Interviewer: The target is a cyanobacterial response regulator containing a CheY-like receiver domain and an HTH DNA-binding domain.

Its sequence, possibly a single domain: MESLTSTMIILSIDGQVQSMTQKAEQLLHQYLSFSHGQTSLPYLLQQWVKHQVSALWQPHGIPFLPRPLALEQEGRRLSICFQADEGTEQIYLQLEETQAARFSPESLEMLGLTKREAEVLFWSAKDESSKVIARRLGIREGTVKKHLENIRNKFGVQTRLAAVMYALEKLGLVNF

The starting minibinder: SSEEKVDKIYDVVKQALSQPDIVGYTKEKLDELGINLSIKDIQQIMDFIDKMGPLEPFIKTVIRGILAKVAKEQ

Structure prediction before any mutation:
């Protein structure tokens, strides 16, 4: 039964740890050198939480939407999401570990593209024109345009931009 | 004109990365420029930056994708 329990840290509003799941403690140890038995968060996380709390108190009409804290280690990514509950005066930190996302010709081949198609789409995503891509790959511009047509057909989309966005979504780099 | 809009959004996003409330700052500044992106769309730009880093061509590509989606929904 994977991931049926939350990976979570509960803090008082002043930033003191009230409770922490065993998995959250393990992740803090792995990414932030947190030691078992400590009653305060690692310094980086403390500072980040303080910034999130102070942003909540801004008296403007703009909604506060906190950005997750992201840490990477050895191809893995730890994401920490902040939520405050005014009713209980508690802060919830939800932790999630995932594979670090990669955008590469190899990952694009995994979506069903040939090697050349993957290379063409990779450089298209970096805003290079068909002429520049053709020069980079040592092929004719017409050949690049044919690869783009094949990519669009394989992905069921109508534009170069839609093909790039499809790939980014399938690789988990955007969520539409 | 549409690339000018992409450039404006990118500039705001770049400025926002140094702010304590990145999403709120971005929304406020884009509204001042008359650019109506939802909080969800702004969050997707920021999530992309978290995953891939602040590489200008990739960020602009994502902004173009979001603007194309928004235009299609209208």
């Amino acid at each position: 039964m994977e991931s049926l329990t939350s990976t979570m840290i509960i803090l008082s509003i002043d930033g003191q740890v009230q409770s922490m799941t065993q998995k959250a403690e393990q992740l803090l140890h792995q990414y932030l050198s947190f030691s078992h038995g400590q009653t305060s968060l690692p310094y980086l996380l403390q500072q980040w939480v303080k910034h999130q709390v102070s942003a909540l108190w801004q008296p403007h009409g703009i909604p506060f939407l906190p950005r997750p804290l992201a840490l990477e280690q050895e191809g893995r990514r730890l994401s920490i999401c902040f939520q405050a509950d005014e009713g209980t005066e508690q802060i919830y930190l939800q932790l999630e570990e995932t594979q670090a996302a990669r955008f590469s010709p190899e990952s694009l081949e995994m979506l069903g593209l040939t090697k050349r198609e993957a290379e063409v789409l990779f450089w298209s995503a970096k805003d290079e024109s068909s002429k520049v891509i053709a020069r980079r790959l040592g092929i004719r511009e017409g050949t690049v345009k044919k690869h783009l047509e094949n990519i669009r057909n394989k992905f069921g989309v109508q534009t170069r931009l839609a093909a790039v966005m499809y790939a980014l979504e399938k690789l988990g780099l955007v969520n539409f | 004109s549409s690339e000018e809009k992409v450039d404006k959004i990118y500039d705001v996003v770049k400025q926002a990365l140094s702010q304590p409330d990145i999403v709120g700052y971005t929304k406020e500044k884009l509204d001042e420029l008359g650019i109506n992106l939802s909080i969800k769309d702004i969050q997707q730009i920021m999530d992309f930056i978290d995953k891939m880093g602040p590489l200008e061509p990739f960020i602009k590509t994502v902004i173009r994708g979001i603007l194309a989606k928004v235009a299609k929904e209208q």

All structures and binding outcomes here are computed predictions, not measurements.

What happens with M to N at position 52 and F to V at position 58, in binder helices 3 and 4?

Designer: The variant is expected to be a much weaker binder. Both original residues rest on target F103, with M52 also reaching L173, and F58 reaching A125 and K126. No reliable binding position remains, perhaps because too much hydrophobic surface goes.

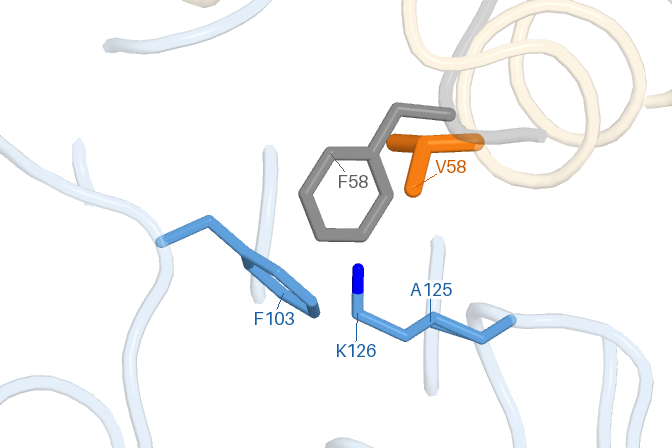
F to V at position 58, with the old side chain gray, the new one orange, and target F103, A125 and K126 blue. Only one of the repeated predictions is pictured each time, with dashes for its possible hydrogen bonds; the description keeps to bonds found in a majority of the models.

Interviewer: And D to M at position 21, V to W at 23 and K to S at 51?

Designer: A large predicted loss, with the binder's placement uncertain. Loop residue D21 and helix 2's V23 originally meet target F64 and L65. Helix 3's K51 touches target R77 and L173 and hydrogen-bonds to the G172 backbone, a reach serine probably cannot match.

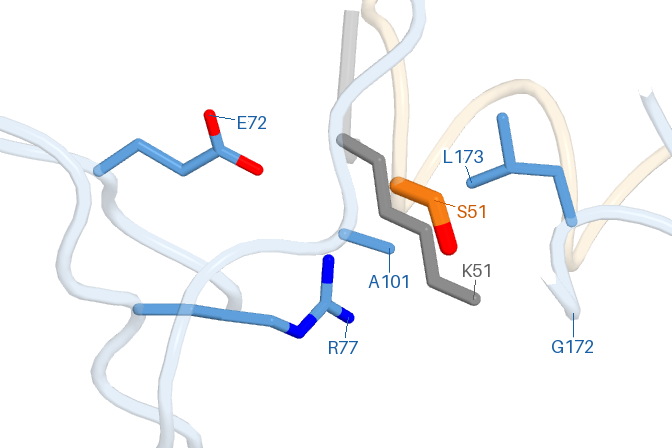
K to S at position 51, near target R77, G172 and L173.

Interviewer: What about S to T at position 38, in a loop, and Q to N at 43, in helix 3?

Designer: The modelled interaction gets much weaker, and no clear complex forms. S38 has no steady partner and Q43 only grazes target L65 and R67, so the contacts don't explain this.

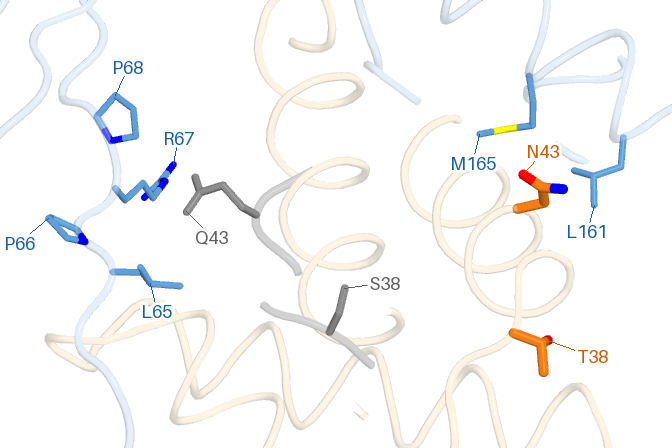
Q to N at position 43 and S to T at 38, overlaid on the earlier pose, with target L65 and R67.

Interviewer: In helix 4, T to Y at position 61 and G to Q at 65?

Designer: That is predicted to be strongly deleterious. T61 hydrogen-bonds to the backbone of target A125, and G65 sits close to L161 and M165. Larger side chains may not fit there, which could explain why docking becomes uncertain.

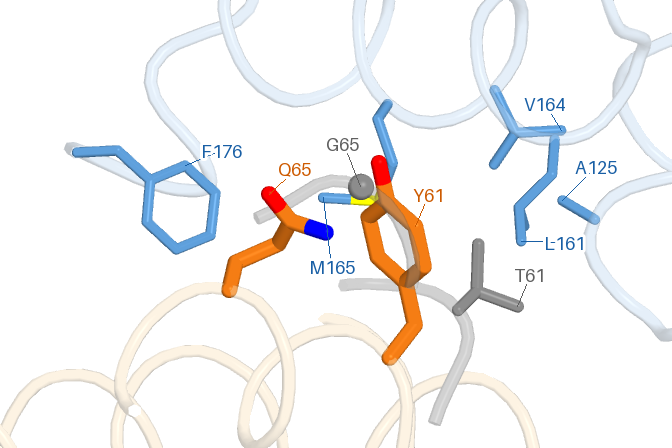
T to Y at position 61 and G to Q at 65, with target A125, L161 and M165.

Interviewer: In helix 3, Q to Y at position 43 and M to D at 46?

Designer: Predicted binding falls sharply, leaving no dependable arrangement. Q43 is peripheral, but M46 lies along target R67. Aspartate's favorable charge may not make up for that packing, though tyrosine could share the blame.

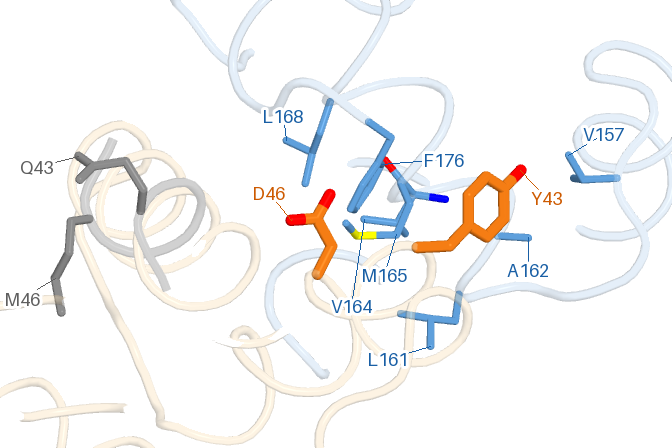
Q to Y at position 43 and M to D at 46, overlaid on the earlier pose, with target L161, M165 and F176.

Interviewer: How about M to G at position 52, F to P at 58 and K to R at 69?

Designer: A predicted loss, without a settled complex. Glycine and proline remove the side chains covering target F103 and may disturb their helices. Whether arginine could keep K69's contact with target F176 is unclear.

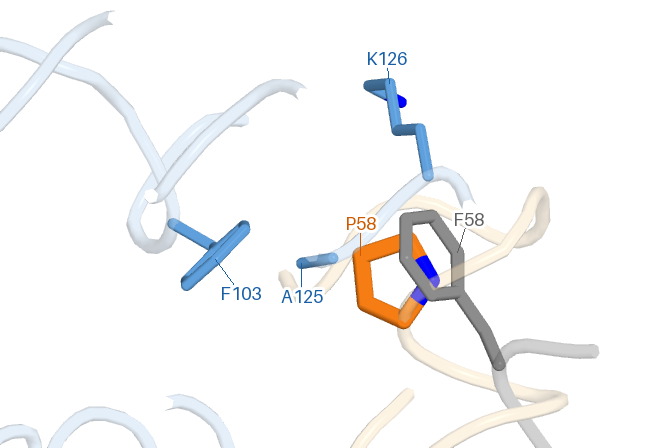
F to P at position 58, with target F103, A125 and K126.

Interviewer: Y to K at position 10, in helix 1, with T to Y at 61?

Designer: This is expected to be a far weaker binder, with no trustworthy placement. Y10 has no steady target contact, so suspicion again falls on tyrosine crowding target A125, although position 10 could affect folding.

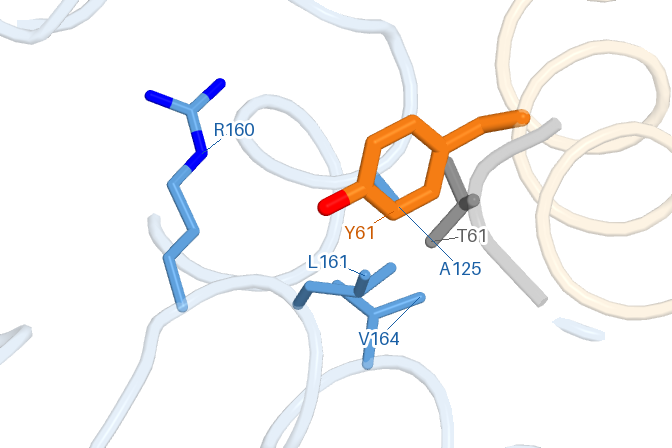
T to Y at position 61, with target A125, L161 and V164.

Interviewer: I to K at position 22, K to M at 51 and F to A at 58?

Designer: The modelled interaction weakens greatly and its geometry becomes uncertain. Helix 2's I22 leans on target R67, which may repel lysine. Methionine cannot supply K51's hydrogen bond to target G172, and alanine removes the ring beside target F103.

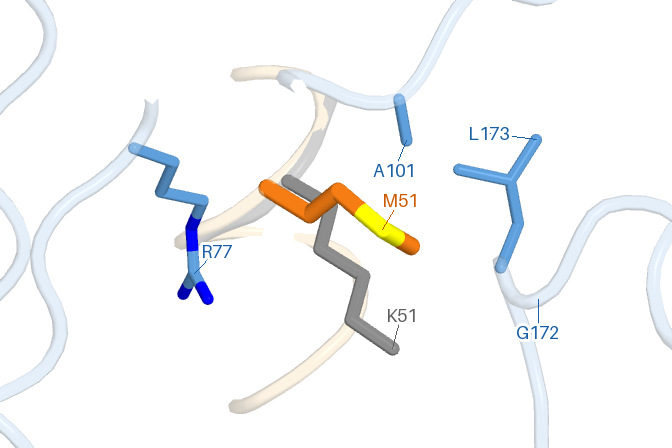
K to M at position 51, overlaid on the earlier pose, with target R77, G172 and L173.

Interviewer: I to Q at position 22 and P to G at 57?

Designer: A predicted gain, and this becomes the working design. Q22 hydrogen-bonds to target R67, where isoleucine only packed. Early in helix 4, glycine gives up most of proline's contact with target K126. Binder D47 also gains a salt bridge to R67, and T61 settles against target A125. Better polar pairing may help, but neither substitution is isolated.

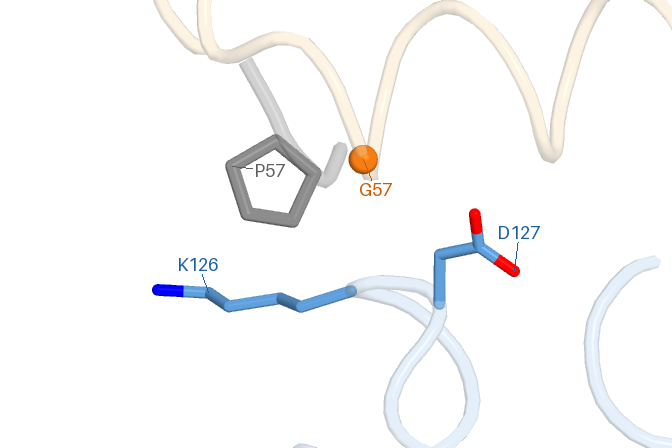
P to G at position 57, with target K126 and D127.

Interviewer: Q to I at position 22, D to H at 47 and D to P at 50?

Designer: Together they are predicted to be highly deleterious, with no convincing complex. A hydrogen bond donor as strong as target R67 likely depends on the glutamine and two salt-bridging aspartates removed here, and proline may also break helix 3.

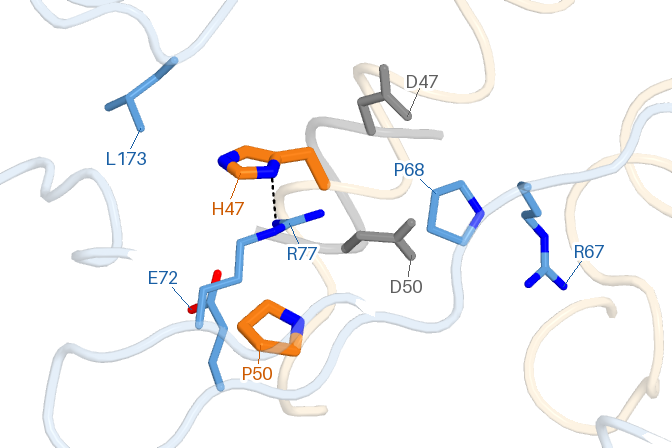
D to H at position 47 and D to P at 50, with target R67 and P68.

Interviewer: Q to H at position 43, D to G at 50 and K to R at 51?

Designer: That is predicted to be neutral, so the working design stays. Glycine loses the salt bridge to target R67, histidine picks up L65, and arginine preserves the hydrogen bond to G172. Gains and losses may cancel.

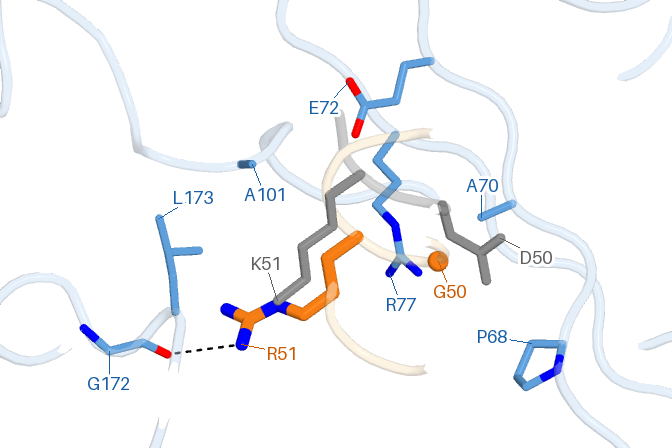
K to R at position 51 and D to G at 50, with target R77 and G172.

Interviewer: E to Y at position 28, in helix 2, and F to L at 58?

Designer: The modelled interaction gets stronger, and both carry forward. Tyrosine meets target I62, as glutamate did, and may better suit that nonpolar partner. Leucine keeps target F103 and A125 but loses K126. Their contributions can't be separated.

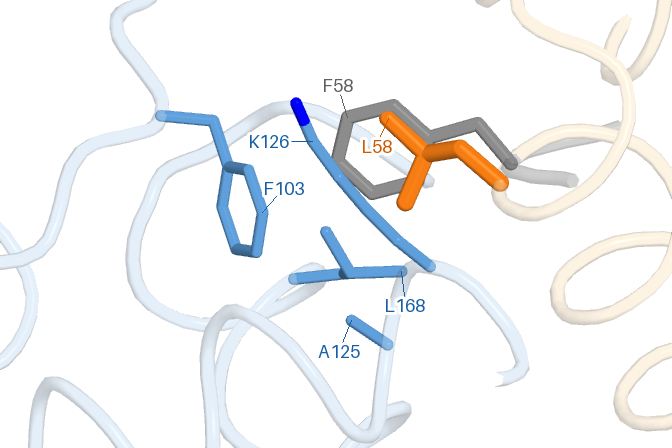
F to L at position 58, with target F103, A125 and K126.

Interviewer: In helix 4, R to F at position 64 and K to F at 69?

Designer: A large predicted loss. F64 forfeits arginine's salt bridge to target D127 and hardly reaches L161, while binder T61 loses target V164. F69 still touches target F176, so the missing charge pair seems the likelier cause.

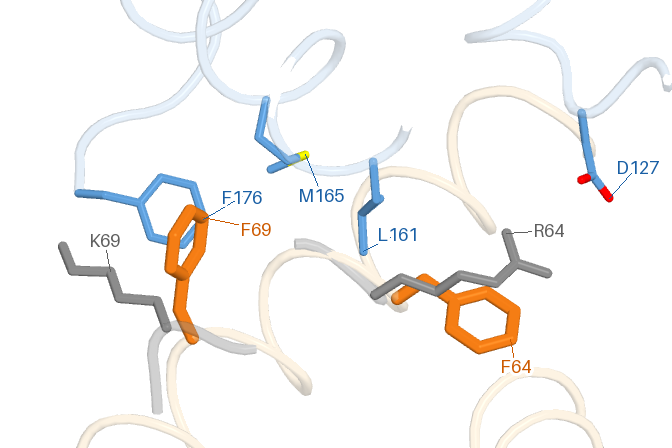
R to F at position 64 and K to F at 69, with target D127, L161 and F176.

Interviewer: M to N at position 52 and G to P at 57?

Designer: This variant is expected to be a weaker binder. Asparagine trades packing against target F103 and L173 for a hydrogen bond to the F103 backbone, and proline regains K126. Despite some new contacts elsewhere, binder D21 loses packing with target F64, as do V23 and M46 with R67, suggesting an unfavorable shift.

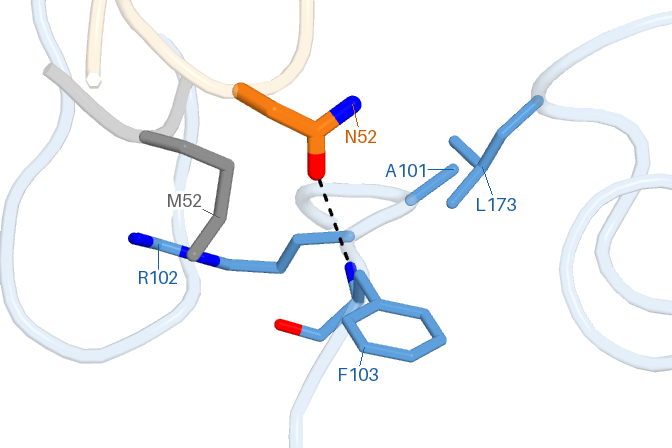
M to N at position 52, with target F103 and L173.

Interviewer: P to S at position 20, in a loop, and G to F at 65?

Designer: The modelled interaction gets far weaker. Serine loses proline's contact with target H51. Phenylalanine reaches target L161, M165 and F176, yet binder T61 loses packing against target A125, and V23 against R67. The ring may wedge the surfaces apart.

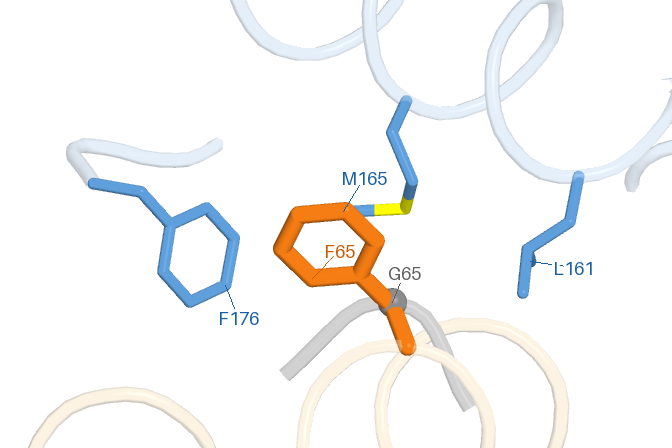
G to F at position 65, with target L161, M165 and F176.

Interviewer: M to Q at position 52, L to E at 55 and L to F at 58?

Designer: A large predicted gain, giving a new working design. Q52 gives up target L173 but both touches F103 and hydrogen-bonds to its backbone, where the shorter asparagine only bonded. Loop residue E55 lies against target K126, which leucine merely brushed, and offers an opposite charge. F58 adds target F122 and K126 to F103 and A125. All three may contribute.

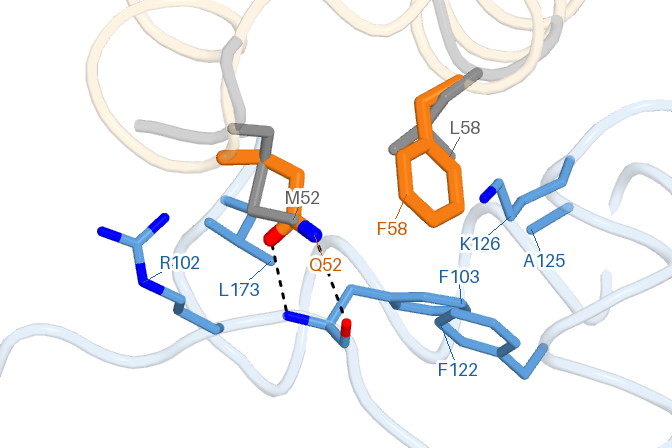
L to F at position 58 and M to Q at 52, with target F103, F122, A125 and K126.

Interviewer: K to N at position 51 and F to A at 58?

Designer: The pair is predicted to be strongly deleterious. Asparagine keeps target L173 but loses R77 and the hydrogen bonds to R102 and G172. Alanine no longer reaches target F103 or F122. Both seem too short.

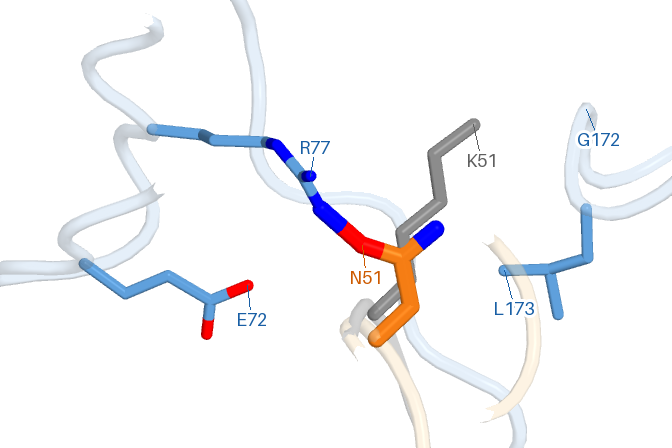
K to N at position 51, with target R77, G172 and L173.

Interviewer: In helix 3, Q to G at position 44 and K to E at 51?

Designer: Much weaker binding is expected. Glycine loses Q44's hydrogen bond to the backbone of target N175. Glutamate only skims target R77 and R102, and its side chain cannot donate lysine's hydrogen bond to G172. This probably loosens the hold on the target's tail.

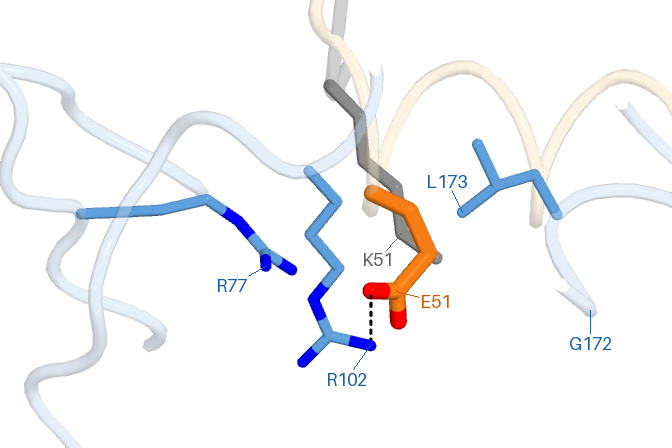
K to E at position 51, with target R77, R102 and G172.

Interviewer: Which design ranks highest overall?

Designer: The working design with Q22, Y28, Q52, E55 and G57, which is expected to be a much stronger binder than the start.

Its sequence: SSEEKVDKIYDVVKQALSQPDQVGYTKYKLDELGINLSIKDIQQIMDFIDKQGPEEGFIKTVIRGILAKVAKEQ

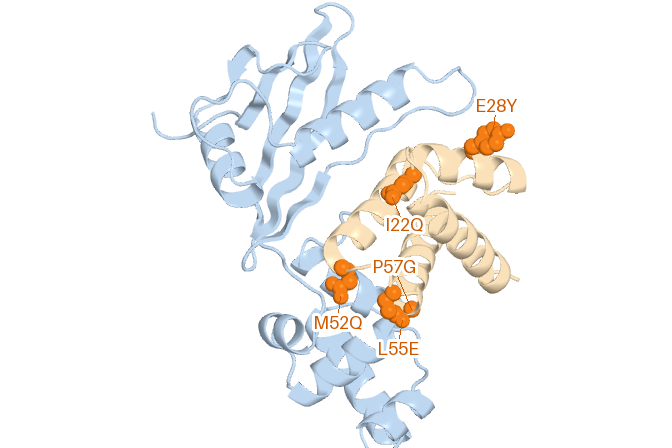
The final complex, with the target pale blue, the binder pale orange and side chains that differ from the start as orange spheres.

Interviewer: What does this target want from a binder?

Designer: The predictions favor polar partners around target R67, namely binder Q22 and D47, with D50 apparently more dispensable. Around target F103, they favor a large hydrophobic residue at 58 and a glutamine at 52 that both packs and hydrogen-bonds. Position 51 suits a long, positive hydrogen bond donor for target G172, while binder Q44 serves target N175 and binder R64 pairs with target D127. Binder F48, V62 and I66 supply nonpolar packing near the target's C-terminus.

Because substitutions come in groups, these preferences are inferences. The predictions argue against bulk at 61 and 65, small residues at 58, uncharged or acidic residues at 51, and removing several of target R67's partners at once.